Interviewer: The binder covers a surface of helices and loops on an AraC family transcriptional regulator from the Bacteroidota/Chlorobiota group, possibly just one domain of it.

The target is: MAEQTIHIKNMVCDRCIRAVQRELEQQGYAVRHIELGKATVEREQIDLPGIEALLEEQGFGLLTDRNLRLVNQVKTLIIDLIGKGDVATMNVTLSNYLAEQVGMEYAYLSHLFSTIEHLTIEKFWILQRVEKAKEWLSYDELSISEIARRLGYSSVAYLTNQFRQITGLTPAAYRKQAASDRNPLDWI

The starting minibinder is: MEEIFRKLSKKELEEILDSWDIEGGEDGTIEILQKHTGKSVMEVKKLLANFGEEEIKLVEKILKER

This is the structural model for those sequences.
């Protein structure tokens, strides 16, 4: 059975799921799967312009393959910045960097990213940096100040505040826990 | 830093608080300070090198006065 998946903007609640499912079924589509932001229908060929018009009448919209590629491009740029270590010397803000690299205004990218990923670009950026900080803290080779600098934090306090909010521990506490795991307790 | 903060709008001060938390990201504070100082991103990051809880409390105090 041929299936087609469509990505739907503004579909953010359970009422929205039911509304979209009803509209698609009334147009003759068998819905195989539906969740916030996407629906899969059993059909070899779908009327994309017709579905788009229908969804827009209800306050929804279609996300295109291009839009998904733009979101993936943003994710890739962020991961590459952290992995290459370029963040420490970056003389532009992340928002301006992404707008320039993708060729789209940041407000457009931000809205699009939130619609597809259900979290902001800023939150994704923070989560990626915190994961990298965890890795470096476990190695116990870099000072917390050097970790903050490499990850583009203006101060240790910014890193510490965000790290604690995400992990429940300060970077110093996280490092001590990692060191304790490497040293058997019978050494005390 | 107090003199700079007292020149900022209510909206700008609120964005500095958001940037401290995980809701808004650091870029907002950097862009605000670039606007008011004329400095580069790296120069502003240097100014923010000791930014922390005391600065956040000061921003909150200024907002309350308004």
């Amino acid at each position: 059975m041929a299936e087609q998946t469509i990505h739907i903007k503004n579909m953010v609640c359970d009422r929205c799921i039911r509304a979209v499912q009803r509209e698609l079924e009334q147009q003759g589509y068998a819905v195989r799967h539906i969740e916030l932001g996407k629906a899969t229908v059993e059909r070899e060929q779908i009327d994309l312009p017709g579905i788009e018009a229908l969804l827009e009448e209800q306050g929804f919209g279609l996300l295109t393959d291009r839009n998904l590629r733009l979101v993936n491009q943003v994710k890739t740029l962020i991961i590459d910045l952290i992995g290459k270590g370029d963040v420490a010397t970056m003389n532009v803000t992340l928002s301006n960097y992404l707008a320039e690299q993708v060729g789209m205004e940041y407000a457009y990218l931000s809205h699009l990213f939130s619609t597809i990923e259900h979290l902001t670009i800023e939150k994704f950026w923070i989560l990626q940096r915190v994961e990298k900080a965890k890795e470096w803290l476990s190695y116990d080779e870099l000072s917390i100040s050097e970790i903050a600098r490499r990850l583009g934090y203006s101060s240790v306090a910014y890193l510490t505040n965000q790290f604690r909010q995400i992990t429940g521990l300060t970077p110093a506490a996280y490092r001590k826990q990692a060191a304790s795991d490497r040293n058997p307790l019978d050494w005390i | 830093m107090e003199e700079i903060f007292r020149k900022l709008s209510k909206k700008e001060l609120e964005e500095i608080l958001d940037s401290w938390d995980i809701e808004g990201g650091e870029d907002g504070t950097i862009e605000i300070l670039q606007k008011h100082t004329g400095k580069s991103v790296m120069e502003v990051k240097k100014l923010l090198a000791n930014f922390g809880e005391e600065e956040i409390k000061l921003v909150e105090k200024i907002l309350k006065e308004r």

How do they meet?

Designer: The binder's helix 2 lies against the target's Tyr158, Asn161 and Gln165, helix 3 reaches Thr93 and Ser154, and helix 4 runs past Asn91 and Gly152. Every structure and binding effect here is computed, and none is measured. Each variant is compared with the baseline, the best design so far.

Interviewer: Does the variant with binder mutations E26Q and S40P gain or lose affinity?

Designer: It loses a great deal of predicted affinity, with no reliable pose. The binder's Glu26 hydrogen-bonds to the target's Ser154 and lies against Tyr153 and Tyr158. Glutamine removes its charge, while proline constrains the loop before helix 4. Either could be responsible.

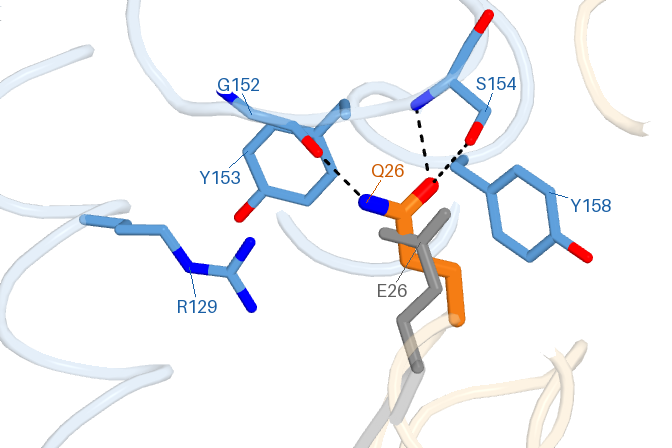
E26Q near the target's Arg129, Ser154 and Tyr158, with the old side chain gray, the new one orange and target residues blue. Each close-up shows one of several predicted models, with close polar atoms joined by dashes; the description keeps to bonds found in a majority of the models.

Interviewer: Are I22H and G25H favourable or unfavourable?

Designer: Neither; the pair looks neutral in the prediction. His22 gives up isoleucine's packing on the target's Lys123, Ile126 and Gln162, but His25 settles against Glu122 and Ile126, and the binder's Glu23 gains a salt bridge to Lys123. These may cancel out. The baseline stays.

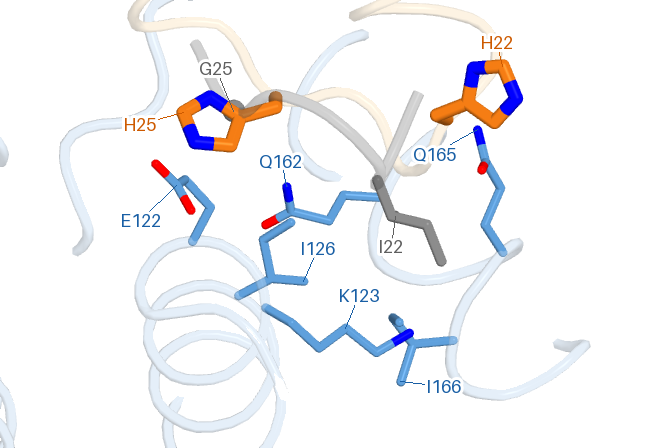
I22H and G25H beside the target's Glu122, Lys123, Ile126 and Gln165.

Interviewer: With I22K and A49E, does it bind more or less avidly?

Designer: More avidly, by prediction, so both mutations enter the baseline. Lys22 only grazes the target's Gln165, and position 49 remains marginal. The binder's Glu23 again pairs with Lys123, and its backbone bonds to Gln162, while the binder's Asp27 lets go of the target's Thr93 to Ser95. The gain may come from this resettling, but neither mutation can be credited alone.

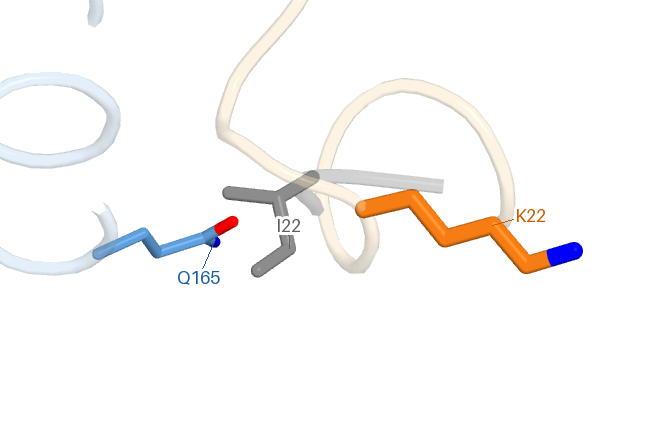
I22K near the target's Gln165, with the old binder laid onto the new pose.

Interviewer: Do E23F and M42K affect binding?

Designer: They seem to: predicted binding weakens. Phe23 packs against the target's Lys123, Gln165 and Ile166 but cannot keep the salt bridge. Lys42 retains the backbone bond to the target's Asn91 but loses methionine's packing along Thr89, Met90 and Asn91. The new aromatic contact apparently doesn't cover these losses.

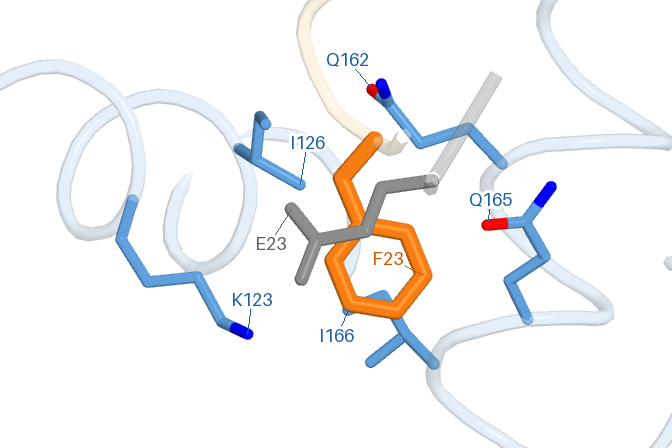
E23F among the target's Lys123, Gln162, Gln165 and Ile166.

Interviewer: Is affinity gained or lost with W20L and F51W?

Designer: Predicted affinity falls sharply, and no placement is trustworthy. The binder's Trp20 covers the target's Ala157, Tyr158 and Asn161, and its Phe51 also leans on Tyr158. Shrinking one aromatic side chain while enlarging the other may spoil the fit around that tyrosine.

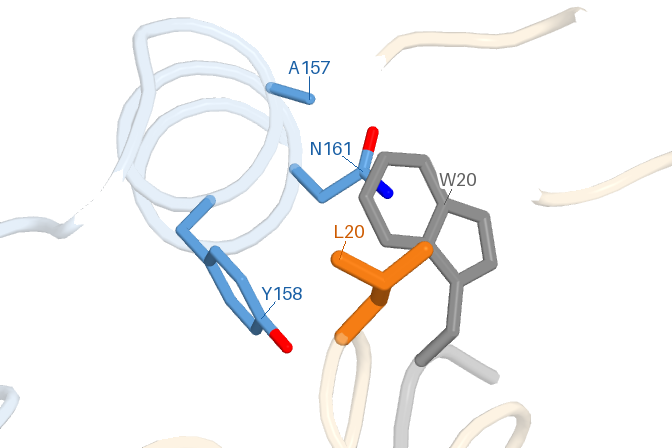
W20L beside the target's Ala157, Tyr158 and Asn161.

Interviewer: Is E23P with M42K favourable for binding?

Designer: Strongly unfavourable, as modelled, with no dependable pose. The binder's Glu23 bonds through its backbone to the target's Gln162 and Gln165, and proline lacks an amide hydrogen and can distort a helix. The earlier M42K variant keeps its pose, which suggests that proline is harder to accommodate here than phenylalanine.

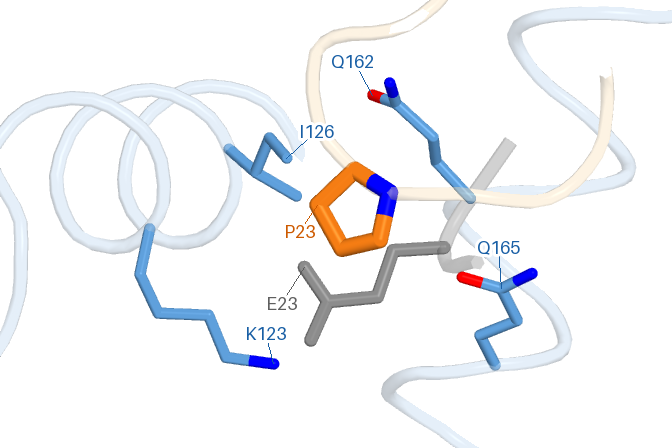
E23P near the target's Lys123, Gln162 and Gln165.

Interviewer: Does the E23L and F51V variant bind more or less avidly?

Designer: Far less avidly, the prediction says, and its position is uncertain. Leucine cannot pair with the target's Lys123, and valine probably falls short of Tyr158, which the binder's Phe51 reaches. Their shares of the loss can't be separated.

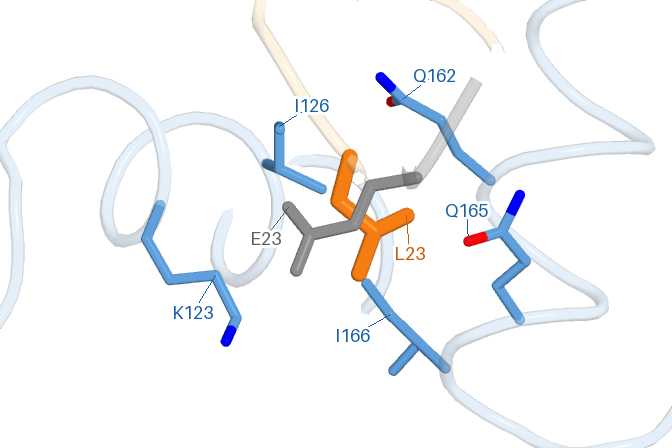
E23L near the target's Lys123, Ile126 and Gln165.

Interviewer: Do K22L and L48Y make a difference?

Designer: Yes, predicted binding weakens greatly, leaving no convincing complex. The binder's Lys22 has little contact to lose, whereas its Leu48 sits against the target's Ser154. A tyrosine may be too bulky there, although leucine at 22 could also undo the earlier resettling.

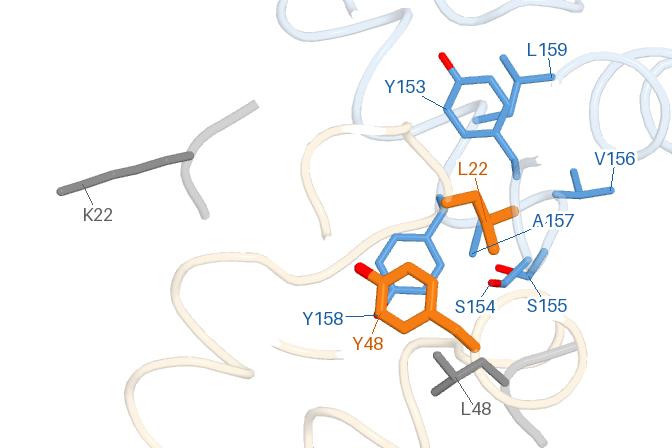
L48Y and K22L laid onto the earlier design's pose, with the target's Tyr153 to Leu159.

Interviewer: Do I30F and V41E gain or lose affinity?

Designer: They lose heavily in the prediction, and the pose is unresolved. The binder's Val41 rests on the target's Asn91 and Val92, where a charge could be costly to bury. Its Ile30 only brushes the target's Ser154, but a larger ring might disturb the binder's own packing.

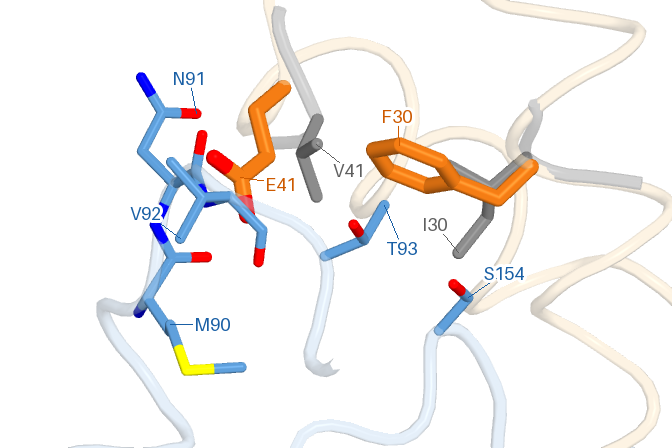
V41E and I30F laid onto the earlier design's pose, near the target's Asn91, Val92 and Ser154.

Interviewer: Are E26D and Q34M favourable or unfavourable?

Designer: Strongly favourable, as predicted, and both are carried forward. Asp26 keeps the hydrogen bonds to the target's Ser154 and adds a salt bridge to Arg129. The binder's Asp27 now also pairs with Arg129 and bonds to Trp125, although its Glu23 loses the bridge to Lys123. Met34 packs on the target's Thr93, which glutamine hardly reached. The shorter acid plausibly draws helix 3 toward the arginine, but methionine may contribute too.

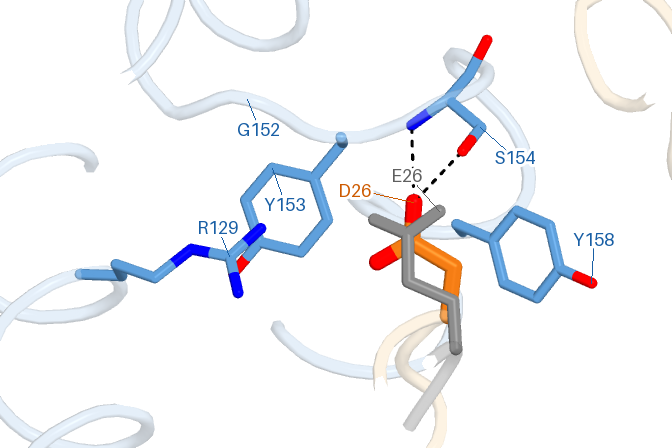
E26D with the target's Arg129, Ser154 and Tyr158.

Interviewer: Do K22G and G24D make it bind more or less avidly?

Designer: Much less avidly, in the prediction, with no settled pose. The binder's Gly24 bonds through its backbone to the target's Asn161. Glycine permits turns that aspartate may resist, and a new glycine at 22 could loosen helix 2.

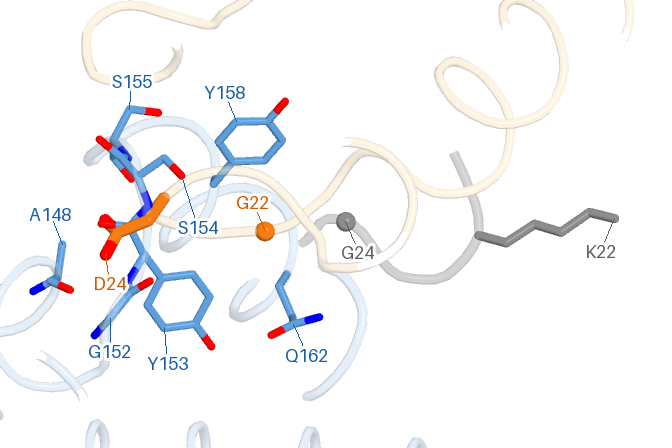
G24D and K22G laid onto the earlier design's pose, with the target's Ser154, Tyr158 and Gln162.

Interviewer: Do G25Y and I30E affect binding?

Designer: Predicted binding weakens severely, and no pose can be trusted. The binder's Gly25 and Ile30 make only glancing contact with the target, so lost contacts explain little. Histidine at 25 is tolerated in an earlier variant, so bulk alone is a doubtful cause. Charging the hydrophobic position 30 may unsettle the fold.

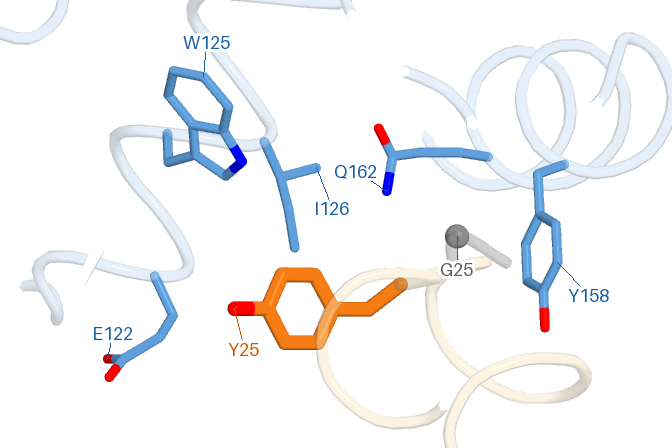
G25Y near the target's Trp125, Ile126, Tyr158 and Gln162.

Interviewer: Is affinity gained or lost with M42A and F51R?

Designer: A large loss is predicted. Ala42 gives up methionine's packing along the target's Thr89 to Asn91. Arg51 keeps the backbone bond to Ser155 but no longer packs on Tyr158, and the binder's Trp20 slips off Ala157. A new bond from the binder's Glu55 to Tyr158 seems a poor exchange for that packing.

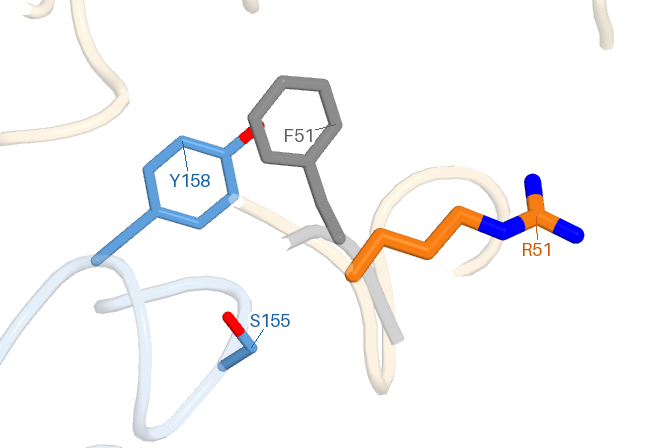
F51R beside the target's Ser155 and Tyr158.

Interviewer: Are W20A and D27V favourable?

Designer: They are predicted to be very unfavourable, with no credible pose. Alanine removes the binder's broad ring from the target's Ala157, Tyr158 and Asn161. Valine can make neither Asp27's salt bridge to the target's Arg129 nor its hydrogen bond to Trp125. Either loss might suffice.

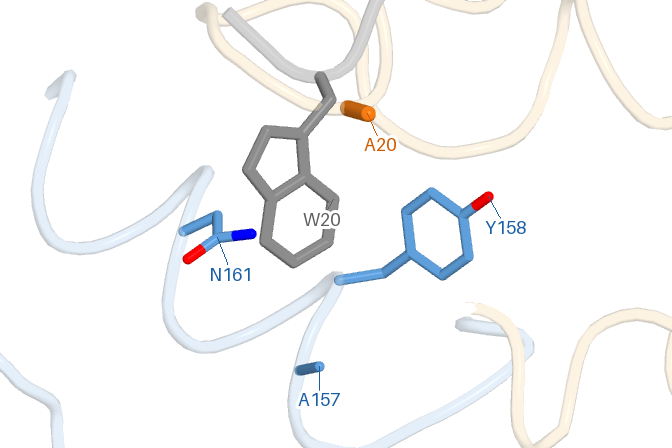
W20A near the target's Ala157, Tyr158 and Asn161.

Interviewer: With K45R and E49S, does it bind more or less avidly?

Designer: About equally avidly, by prediction, so the baseline stays. Arg45 keeps lysine's bond to the target's Gly152 backbone and adds one to Val87, but the binder's Val41 loses its backbone bond to Asn91. Ser49 is as peripheral as the glutamate. An extra hydrogen bond need not bring a net gain.

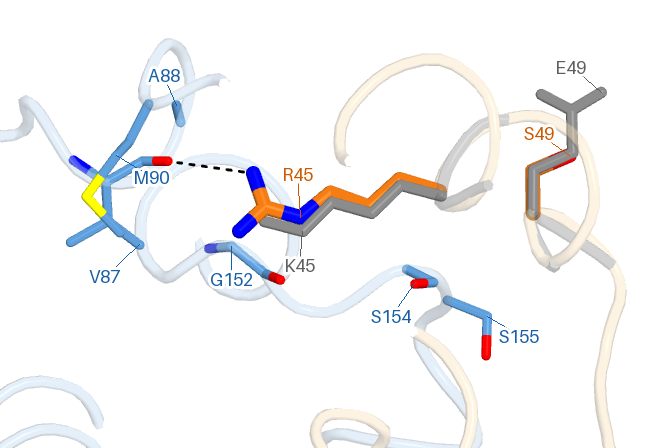
K45R and E49S with the target's Val87, Gly152, Ser154 and Ser155.

Interviewer: Do D21P and E23D affect binding?

Designer: They seem to: predicted binding weakens greatly. Pro21 keeps its backbone bond to the target's Gln165, and Asp23 still touches Ile126 and Gln162, but binder positions 20 and 23 lose their backbone bonds to Gln165. That modest change hardly explains so large a drop; strain in helix 2 is a possibility.

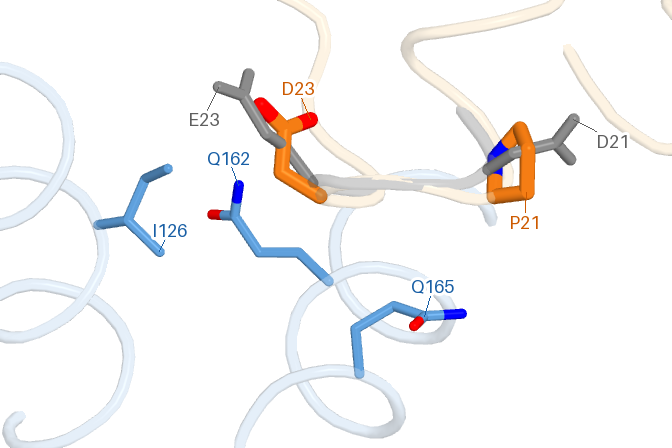
E23D and D21P beside the target's Ile126, Gln162 and Gln165.

Interviewer: Do V41H and M42Y gain or lose affinity?

Designer: They lose much of the predicted affinity, and the placement is unreliable. The binder's Val41 and Met42 fit along the target's Thr89 to Thr93, both bonding to Asn91 through their backbones. Rigid rings may hold helix 4 too far from that loop.

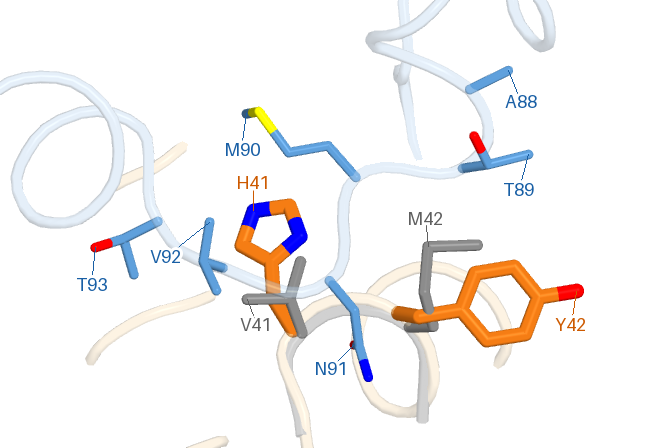
V41H and M42Y laid onto the earlier design's pose, along the target's Ala88 to Thr93.

Interviewer: Which design is best overall?

Designer: The one carrying I22K, E26D, Q34M and A49E. It is predicted to bind far better than the start, with a confidently modelled interface.

Its sequence is: MEEIFRKLSKKELEEILDSWDKEGGDDGTIEILMKHTGKSVMEVKKLLENFGEEEIKLVEKILKER

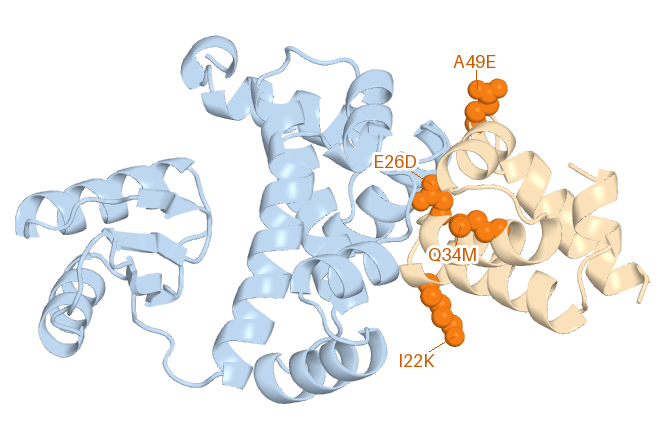
The final complex, with the target pale blue, the binder pale orange and side chains that differ from the start as orange spheres.

Interviewer: What does this target want from a binder?

Designer: The predictions favor acids at binder positions 26 and 27, facing the target's Arg129, with aspartate at 26 also bonding to Ser154. They favor Trp20, Leu48 and Phe51 around the target's Tyr158, and aliphatic side chains, Met34, Val41 and Met42, along its Thr89 to Thr93. Position 45 suits a long basic residue that reaches the target's Gly152 backbone, while 49 appears tolerant. The binder's backbone at 20, 21, 23 and 24 should stay free to bond with the target's Asn161, Gln162 and Gln165.

The mutations come in pairs, so individual assignments are inferences. Still, the predictions argue against prolines at 21, 23 or 40, removing the acids at 26 and 27, replacing Trp20, Phe51, Gly24 or Ile30, and putting charges or rings at 41 and 42.